Q: The target is a cytotoxin from Thermodesulfobacteriota: MKHRFTRRFEKAYARLPEDVKGLFDKKLNQFLQNPWYPSFRTKRIRSTGNVWEARLTKKYRFTFEINQDVIIFRNIGSHDIIDGEKD

The starting antibody Fv, numbered sequentially along its heavy (HC) and light (LC) chains, is: VH: EVQLVESGGGLVQPGGSLRLSCAASGFTISSYAIHWVRQSPGKGLEWVARIKSNSGDTRYADSVKGRFTISADTSKNTAYLQMNSLRAEDTAIYYCSRSRRLLPRVIFYWGQGTLVTVSS VL: DIQMTQSPILLSASVGDRVTITCRASQDIDYRLAWYQQRTNGSPRLLIYSADNLQSGVPSRFSGSRSGTDFTLTISSLQPEDEADYYCQQAYDELLTFGAGTKVEIK

Predicted structure:
């Protein structure tokens, strides 16, 4: 799928540990080919219209939305970022 | 742990050819864009070429189009720059470099460089 | 081609000084600007990307900012190891272009 990184995502990515950045880089192609692959545990954030969360590690998550077959990456970090997507 | 090691530089006459190699370790080159950037006293840092090994997509600076060819051998985890019809203005240190997936036009890793001297 | 105009060409400063280097893009490049440091006999090293994101392992005395097409690298308190050449690079277009460089000297 086509994709875009928001500035919010880029800033959050910059704060990640280097090993977590590397893991995201490695998994990006798999995610773009199939966002629903079981290990990502992708699910909609209920209080949002079109925002999804996916798992990178036990501790780290990222959020995205899908608009006309374009994945828009919104945020990445600890699971606390999920609360930031509500409202 | 990420390393890029260039080799193949040397002295060559105008009109000659040279092939540079970039041996990568600590990552798989098929997953990243690889750039060549050169540096000379007169022109500073100048981007030369880029390859995306997974698609074979390449791009070149206008100054080298038709003379230079960037390629990769994923089985050897190595990128190459074939330089033909060399000119004095191609004299430079050539750096192999890597971006990140998020930022393919930002250079996160640089090799040590290899010197190419084009002189009669 | 996007031209990157960097100033000053040469900057002399004392340890502890606040140092500011500027880079102007010939067109709007959004926040797509990177800064590199190159010490004598070394390779370039990424300092800042996306105008103001500090690369891992770079000291916090380095910072970047943007105002329109003008970009600034700031060293808040110059250290001896900061003596180097500094380059900006636009990351907006696929044809990457660099500024001409700024040499920072310790006097």

A: Every structure and binding effect here is predicted by computation, not measured.

Q: The first design is HC Arg100→His + LC Arg32→Tyr. Arg100, in CDR-H3, forms salt bridges with target Glu18 and Asp25, hydrogen-bonds to Tyr13 and lies against Tyr13 and Lys21. Arg32, in CDR-L1, pairs with target Glu10. What happens?

A: It is predicted to bind far more weakly, and the start remains the incumbent. The complex is too uncertain to read new contacts from. Rings may be poor substitutes for flexible arginines reaching toward acids, but neither swap can be blamed alone.

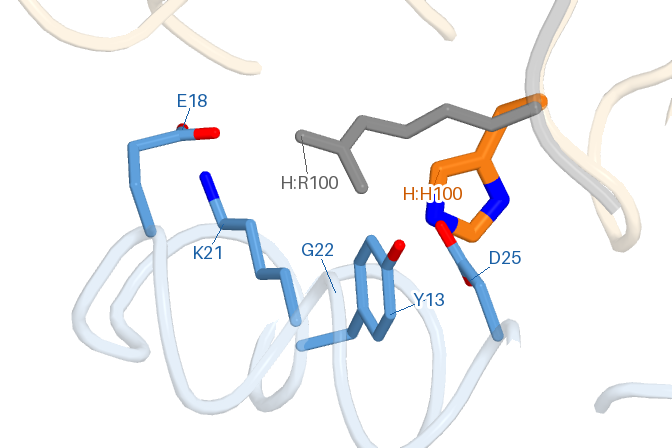
HC Arg100→His, overlaid on the earlier pose near target Tyr13, Glu18, Lys21 and Asp25, with the old side chain gray, the new one orange and target residues blue. Throughout, dashed lines are the polar contacts of just the one model drawn; only those that persist from model to model count as bonds in the text.

Q: What about LC Tyr49→Leu? This framework tyrosine rests on Ala14 in a target helix.

A: The swap is computed to be strongly unfavorable and is dropped. No reliable binding position emerges. A flat ring may cover the small alanine in a way that branched leucine cannot.

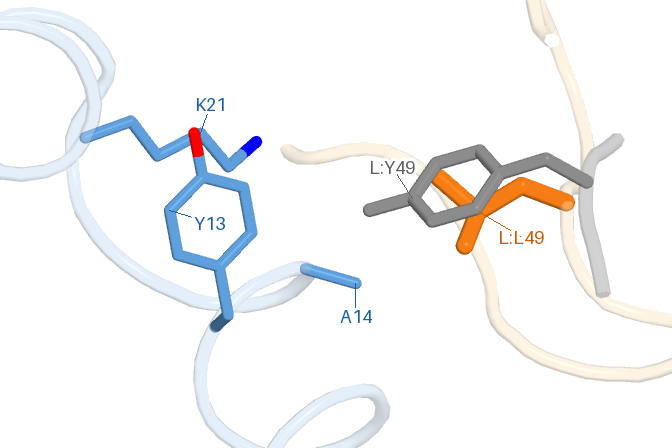
LC Tyr49→Leu beside target Tyr13, Ala14 and Lys21.

Q: Take HC Ile29→Leu + HC Leu103→Pro. Ile29, in CDR-H1, has no consistent target contact, and Leu103, in CDR-H3, only grazes target Glu10.

A: This is expected to be a much weaker binder, so the incumbent stays. Its placement is uncertain. Proline restricts the backbone and could distort CDR-H3, though the swap at 29 may contribute.

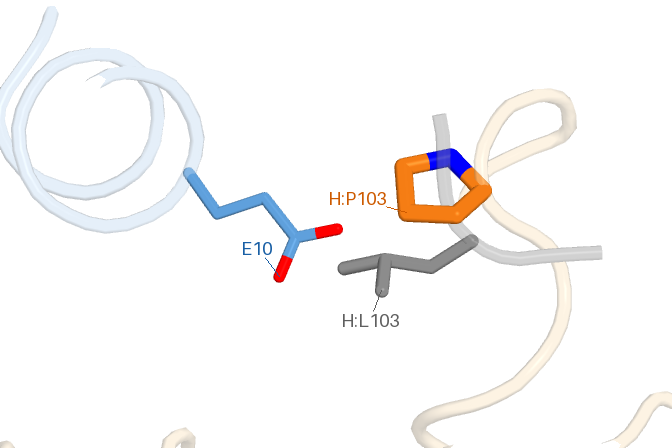
HC Leu103→Pro near target Glu10.

Q: How does HC Arg101→Ser + LC Tyr49→Phe fare? Arg101 lies along target Asp25 and Leu28 and hydrogen-bonds to Asn29, while Tyr49 covers target Ala14.

A: The pair is predicted to strengthen binding and becomes the incumbent. Ser101 just brushes target Phe5, Asp25 and Leu28, and Phe49 still covers Ala14. The ring at 49 seems to work without its hydroxyl, but the contacts do not explain the gain or show which swap supplies it.

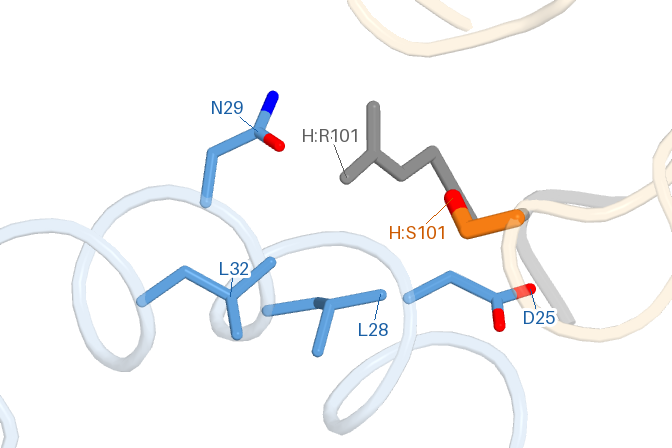
HC Arg101→Ser near target Asp25, Leu28 and Asn29.

Q: And HC Arg100→Tyr, replacing the arginine that bridges target Glu18 and Asp25 and touches Tyr13 and Lys21?

A: That is expected to reduce affinity, so Arg100 stays. Tyrosine still meets Tyr13 and Lys21 and hydrogen-bonds to Glu18, but the salt bridges and the hydrogen bond to Tyr13 go. Neighbors also change, with HC Leu102 leaving target Glu10 and LC Asn53 leaving Ala14. The bulky ring may sit awkwardly here.

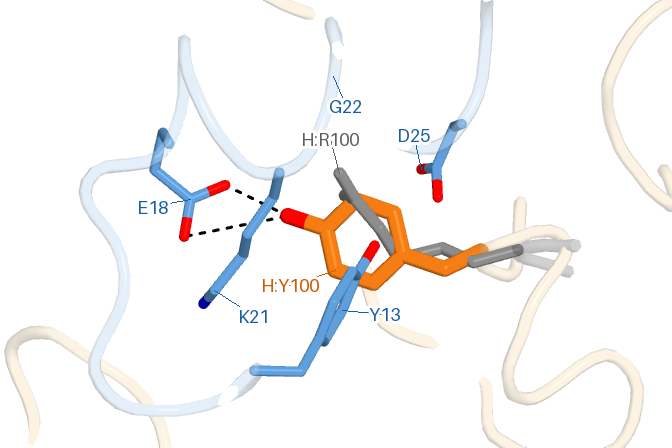
HC Arg100→Tyr among target Tyr13, Glu18, Lys21 and Asp25.

Q: LC Tyr31, in CDR-L1, leans against target Arg7. What does LC Tyr31→Asp do?

A: Binding is predicted to weaken, and the swap is set aside. Asp31 keeps contact with Arg7 and forms a salt bridge, but LC Arg32 now sits near that same positive charge. The repulsion, or the loss of the ring's broad surface, may outweigh the new ion pair.

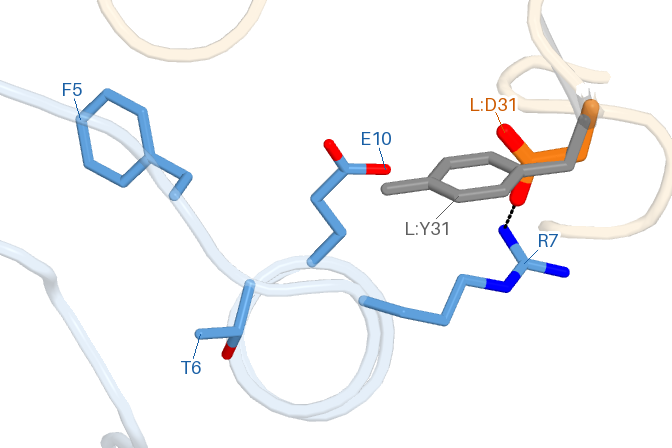
LC Tyr31→Asp near target Arg7 and Glu10.

Q: Consider LC Asp52→Leu. This CDR-L2 aspartate forms salt bridges with target Arg7 and Lys11.

A: Predicted affinity is about the same, and the incumbent stands. Leucine makes no lasting target contact, while hydrogen bonds appear from LC Tyr31 to Arg7 and from HC Ser101 to the backbone of target Asp25. Those may compensate, or the salt bridges may be worth little, as is common when they are exposed to water.

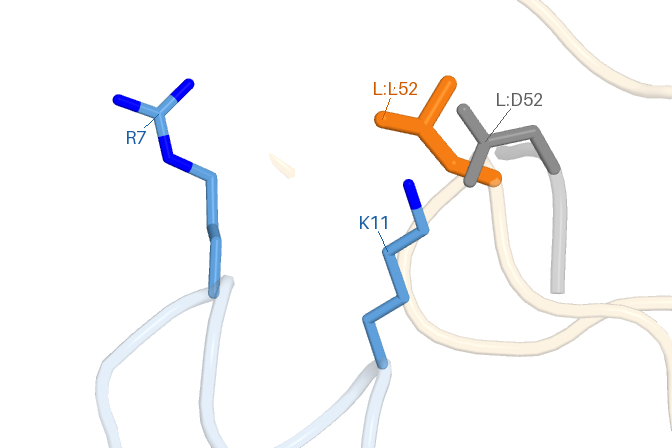
LC Asp52→Leu beside target Arg7 and Lys11.

Q: What of HC Leu102→Val + HC Ile107→Leu, both in CDR-H3? Leu102 nestles among target Phe5, Phe9, Glu10 and Tyr13, and Ile107 makes no regular contact.

A: Together they are computed to be favorable and give a new incumbent. Val102 keeps those neighbors and adds target Phe24, while Leu107 stays off the target. HC Ser101 gains hydrogen bonds with target Asp25, and HC Asn54 with Asn29, although LC Asp52 loses its salt bridges. The shorter valine may let the loop settle into this aromatic pocket, but an indirect effect of Leu107 is also possible.

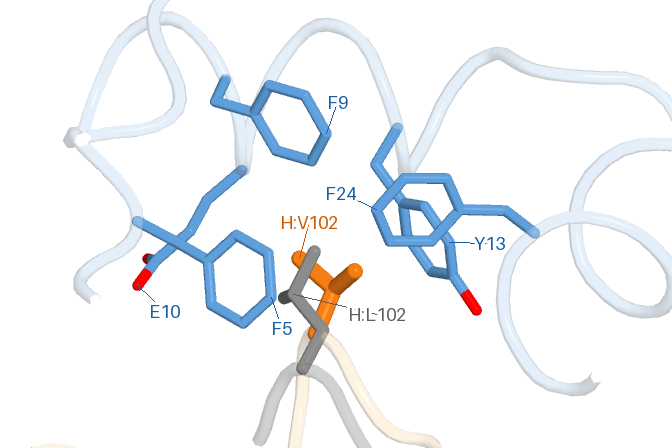
HC Leu102→Val among target Phe5, Phe9, Glu10, Tyr13 and Phe24.

Q: HC Ser101 now touches target Asp25 and hydrogen-bonds to it through both side chain and backbone. How does HC Ser101→Ile compare?

A: It is computed to be roughly neutral, so serine is kept. Isoleucine contacts target Phe5 and Leu28 instead, and HC Asn54 loses its bond to Asn29. Hydrophobic contact appears to make up for the polar bonds given away.

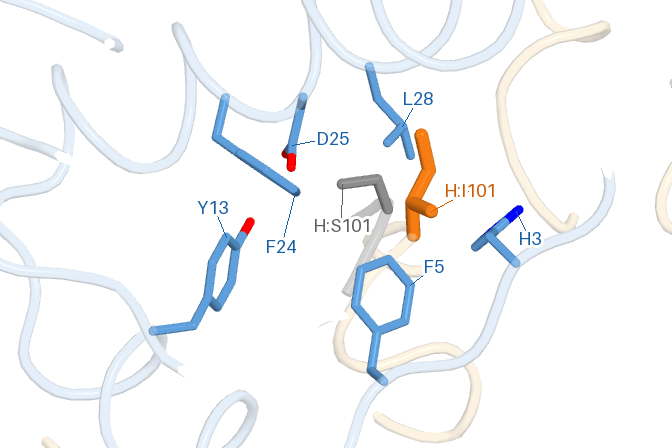
HC Ser101→Ile near target Phe5, Asp25 and Leu28.

Q: Next is HC Tyr32→Gly + LC Arg32→Thr. The CDR-H1 tyrosine sits against target Asp25, and the arginine pairs with target Glu10.

A: The design is predicted to bind much more weakly and is not carried forward. Neither new residue holds on to the target. The HC also loses the Asn54 bond to Asn29, the Ser101 backbone bond to Asp25 and the Val102 contact with Glu10. Shortening both side chains probably removes support around CDR-H3, though their shares cannot be separated.

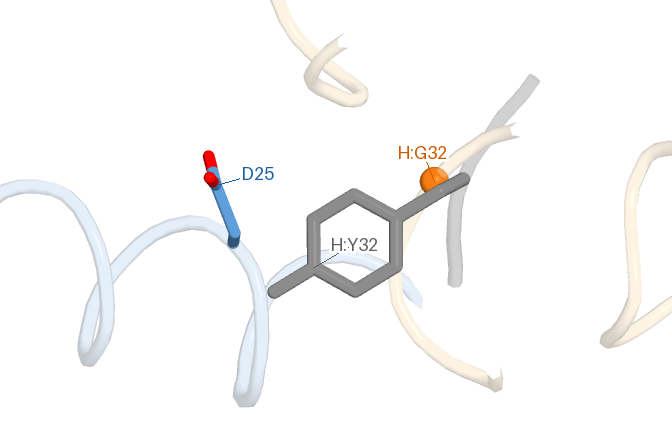
HC Tyr32→Gly beside target Asp25.

Q: In the incumbent, HC Leu103 rests against target Tyr13. What comes of HC Leu103→Ile?

A: Little change in affinity is expected, and leucine stays. Isoleucine only skims Tyr13, while polar contacts elsewhere come and go. Rearranging an aliphatic side chain of the same size seems to offer nothing extra.

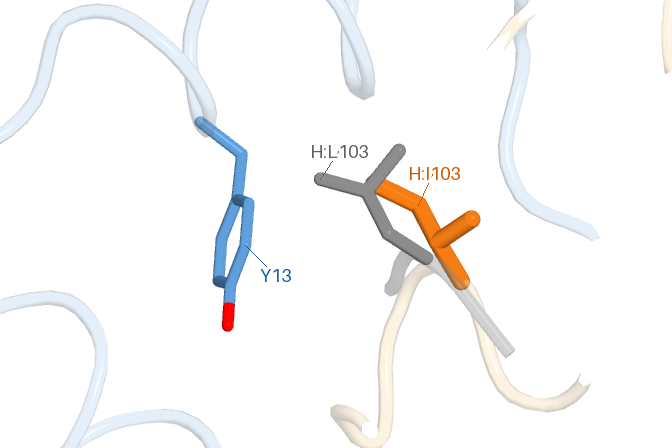
HC Leu103→Ile beside target Tyr13.

Q: What about HC Arg100→Lys, where arginine links target Glu18, Asp25 and Tyr13 and lies along Lys21?

A: The two designs are predicted to bind about equally well, so the incumbent holds. Lysine keeps the Glu18 salt bridge and lies against Tyr13 and Lys21. The bridge to Asp25 and the hydrogen bond to Tyr13 vanish, suggesting that neither is essential.

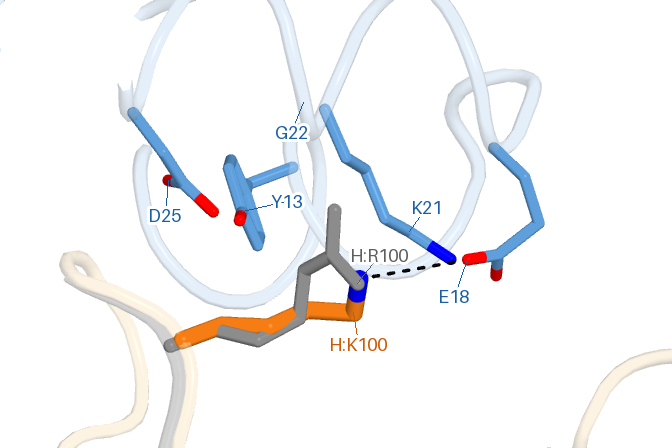
HC Arg100→Lys among target Tyr13, Glu18, Lys21 and Asp25.

Q: And HC Arg100→Asn, putting a short, neutral side chain in place of that arginine and its salt bridges?

A: This is also computed to be about neutral, and arginine remains. Asparagine touches only target Tyr13, and the antibody shifts, bringing HC Tyr109 against Glu18 with a hydrogen bond. Positive charge at 100 thus looks dispensable when the interface can adjust. Tyrosine's predicted cost there may owe more to shape than to lost charge.

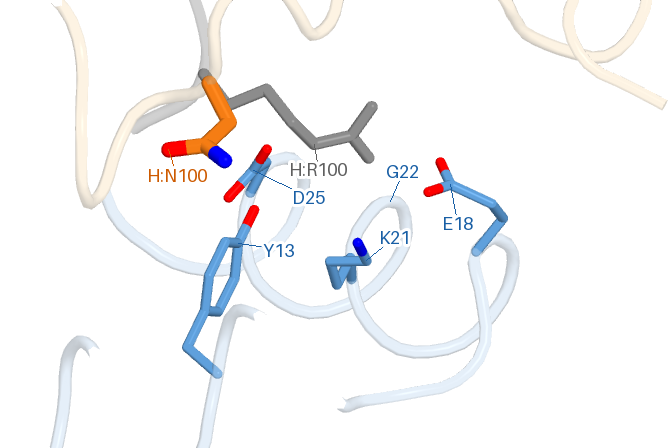
HC Arg100→Asn near target Tyr13, Glu18, Lys21 and Asp25.

Q: How does HC Leu103→Phe do, given leucine's contact with target Tyr13?

A: It is expected to enhance affinity greatly and becomes the incumbent. Phenylalanine lies against both Tyr13 and Glu10, plausibly covering more of the target helix than leucine or isoleucine can. LC Arg66 also ceases to sit near the like charge of target Arg7, although LC Asp30 loses a salt bridge to it and HC Ser101 loses its backbone bond to Asp25.

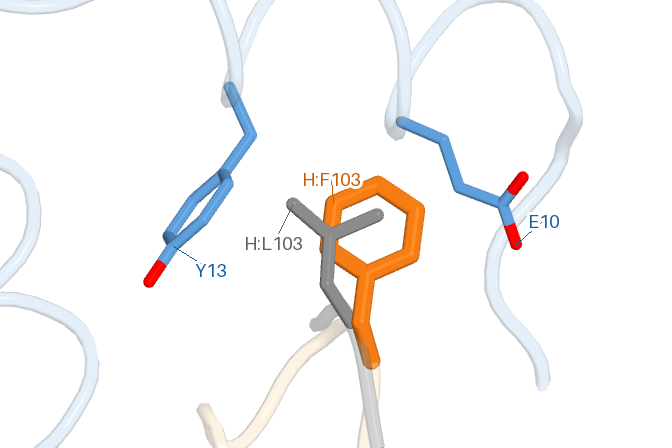
HC Leu103→Phe beside target Glu10 and Tyr13.

Q: Take HC Asn54→Tyr + HC Val102→Arg. Asn54, in CDR-H2, hydrogen-bonds to target Asn29, and Val102 occupies the pocket of target Phe5, Phe9, Glu10, Tyr13 and Phe24.

A: A far weaker binder is expected, and both swaps are dropped. The model offers no dependable arrangement of the complex. Forcing a long, charged side chain into a mostly nonpolar pocket is a likely cause, though Tyr54 may share the blame.

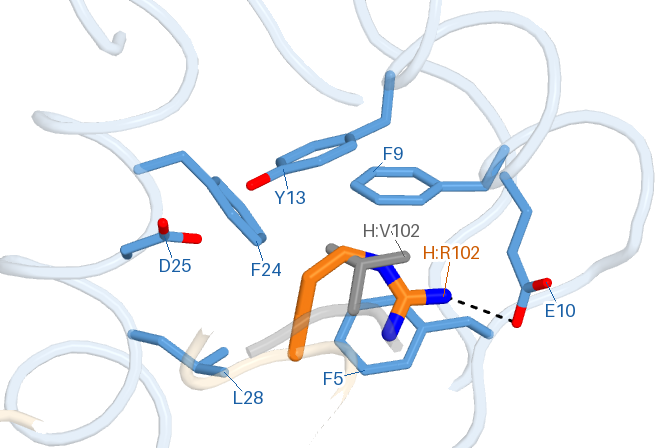
HC Val102→Arg among target Phe5, Phe9, Glu10, Tyr13 and Phe24.

Q: LC Phe49 covers target Ala14. What follows from LC Phe49→Ser?

A: It is predicted to weaken binding sharply, so phenylalanine stays. Serine keeps no stable contact with the target. Since leucine also fares badly here, the position seems to need an aromatic ring, and hydrophobicity alone is not enough.

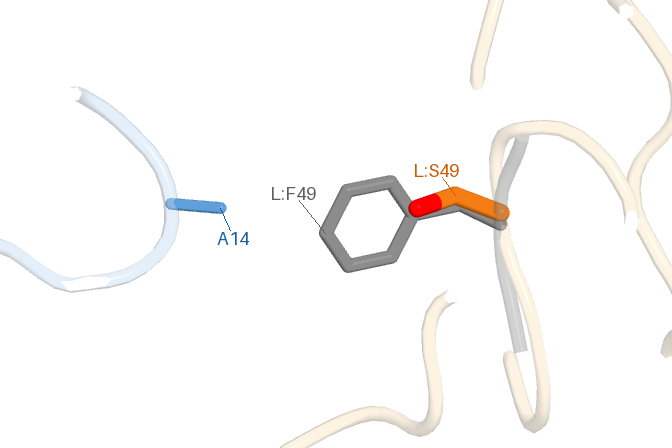
LC Phe49→Ser beside target Ala14.

Q: What about HC Phe103→Arg + HC Tyr109→Leu? Phe103 lies over target Glu10 and Tyr13, and Tyr109, in CDR-H3, lightly touches target Glu18.

A: The combination is computed to be highly unfavorable, leaving the incumbent in place. Its contacts cannot be assigned with confidence. Arginine might in principle pair with Glu10, but losing the phenyl ring probably costs more, and Leu109 may add to the loss.

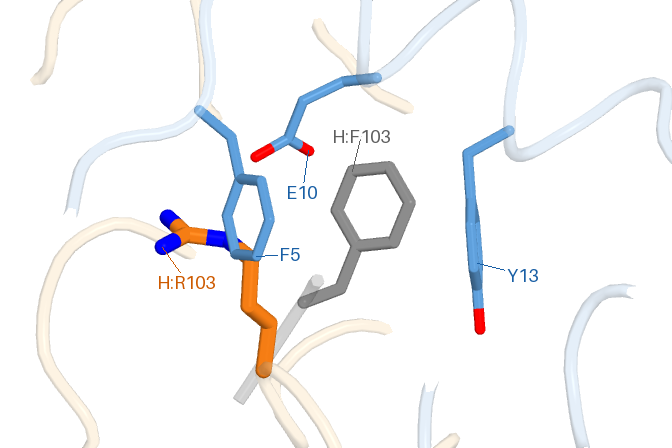
HC Phe103→Arg near target Phe5, Glu10 and Tyr13.

Q: Which design is best overall?

A: The one carrying HC Arg101→Ser + HC Leu102→Val + HC Leu103→Phe + HC Ile107→Leu + LC Tyr49→Phe. It is predicted to bind far more tightly than the start, with a confidently modelled interface. Its sequence is: VH: EVQLVESGGGLVQPGGSLRLSCAASGFTISSYAIHWVRQSPGKGLEWVARIKSNSGDTRYADSVKGRFTISADTSKNTAYLQMNSLRAEDTAIYYCSRSRSVFPRVLFYWGQGTLVTVSS VL: DIQMTQSPILLSASVGDRVTITCRASQDIDYRLAWYQQRTNGSPRLLIFSADNLQSGVPSRFSGSRSGTDFTLTISSLQPEDEADYYCQQAYDELLTFGAGTKVEIK

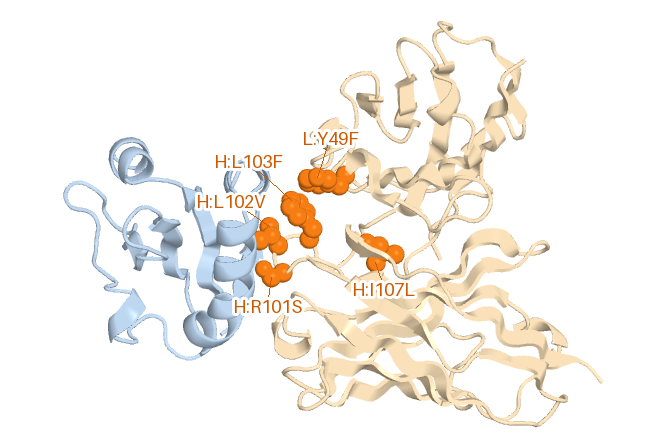
The final complex, with the target pale blue, the binder pale orange and side chains that differ from the start as orange spheres.

Q: What does this target want from a binder?

A: The predictions favor nonpolar and aromatic contact with its largely helical face. That means a compact hydrophobic residue such as valine at HC 102, in the pocket of target Phe5, Phe9, Tyr13 and Phe24; phenylalanine at HC 103, over Glu10 and Tyr13; and an aromatic ring at LC 49, over Ala14.

Around that core, they favor keeping LC Tyr31 on target Arg7. They also support retaining HC Tyr32 at Asp25, LC Arg32 at Glu10 and HC Asn54 at Asn29, though these are only changed in paired swaps. HC 100 accepts arginine, lysine or asparagine, HC 101 serine or isoleucine, and LC 52 needs no charge.

The predictions argue against a ring at HC 100, leucine or serine at LC 49 and aspartate at LC 31. With less certainty, they also disfavor arginine at HC 102 or 103 and proline at HC 103. A new salt bridge is not expected to repay the loss of a well-placed ring.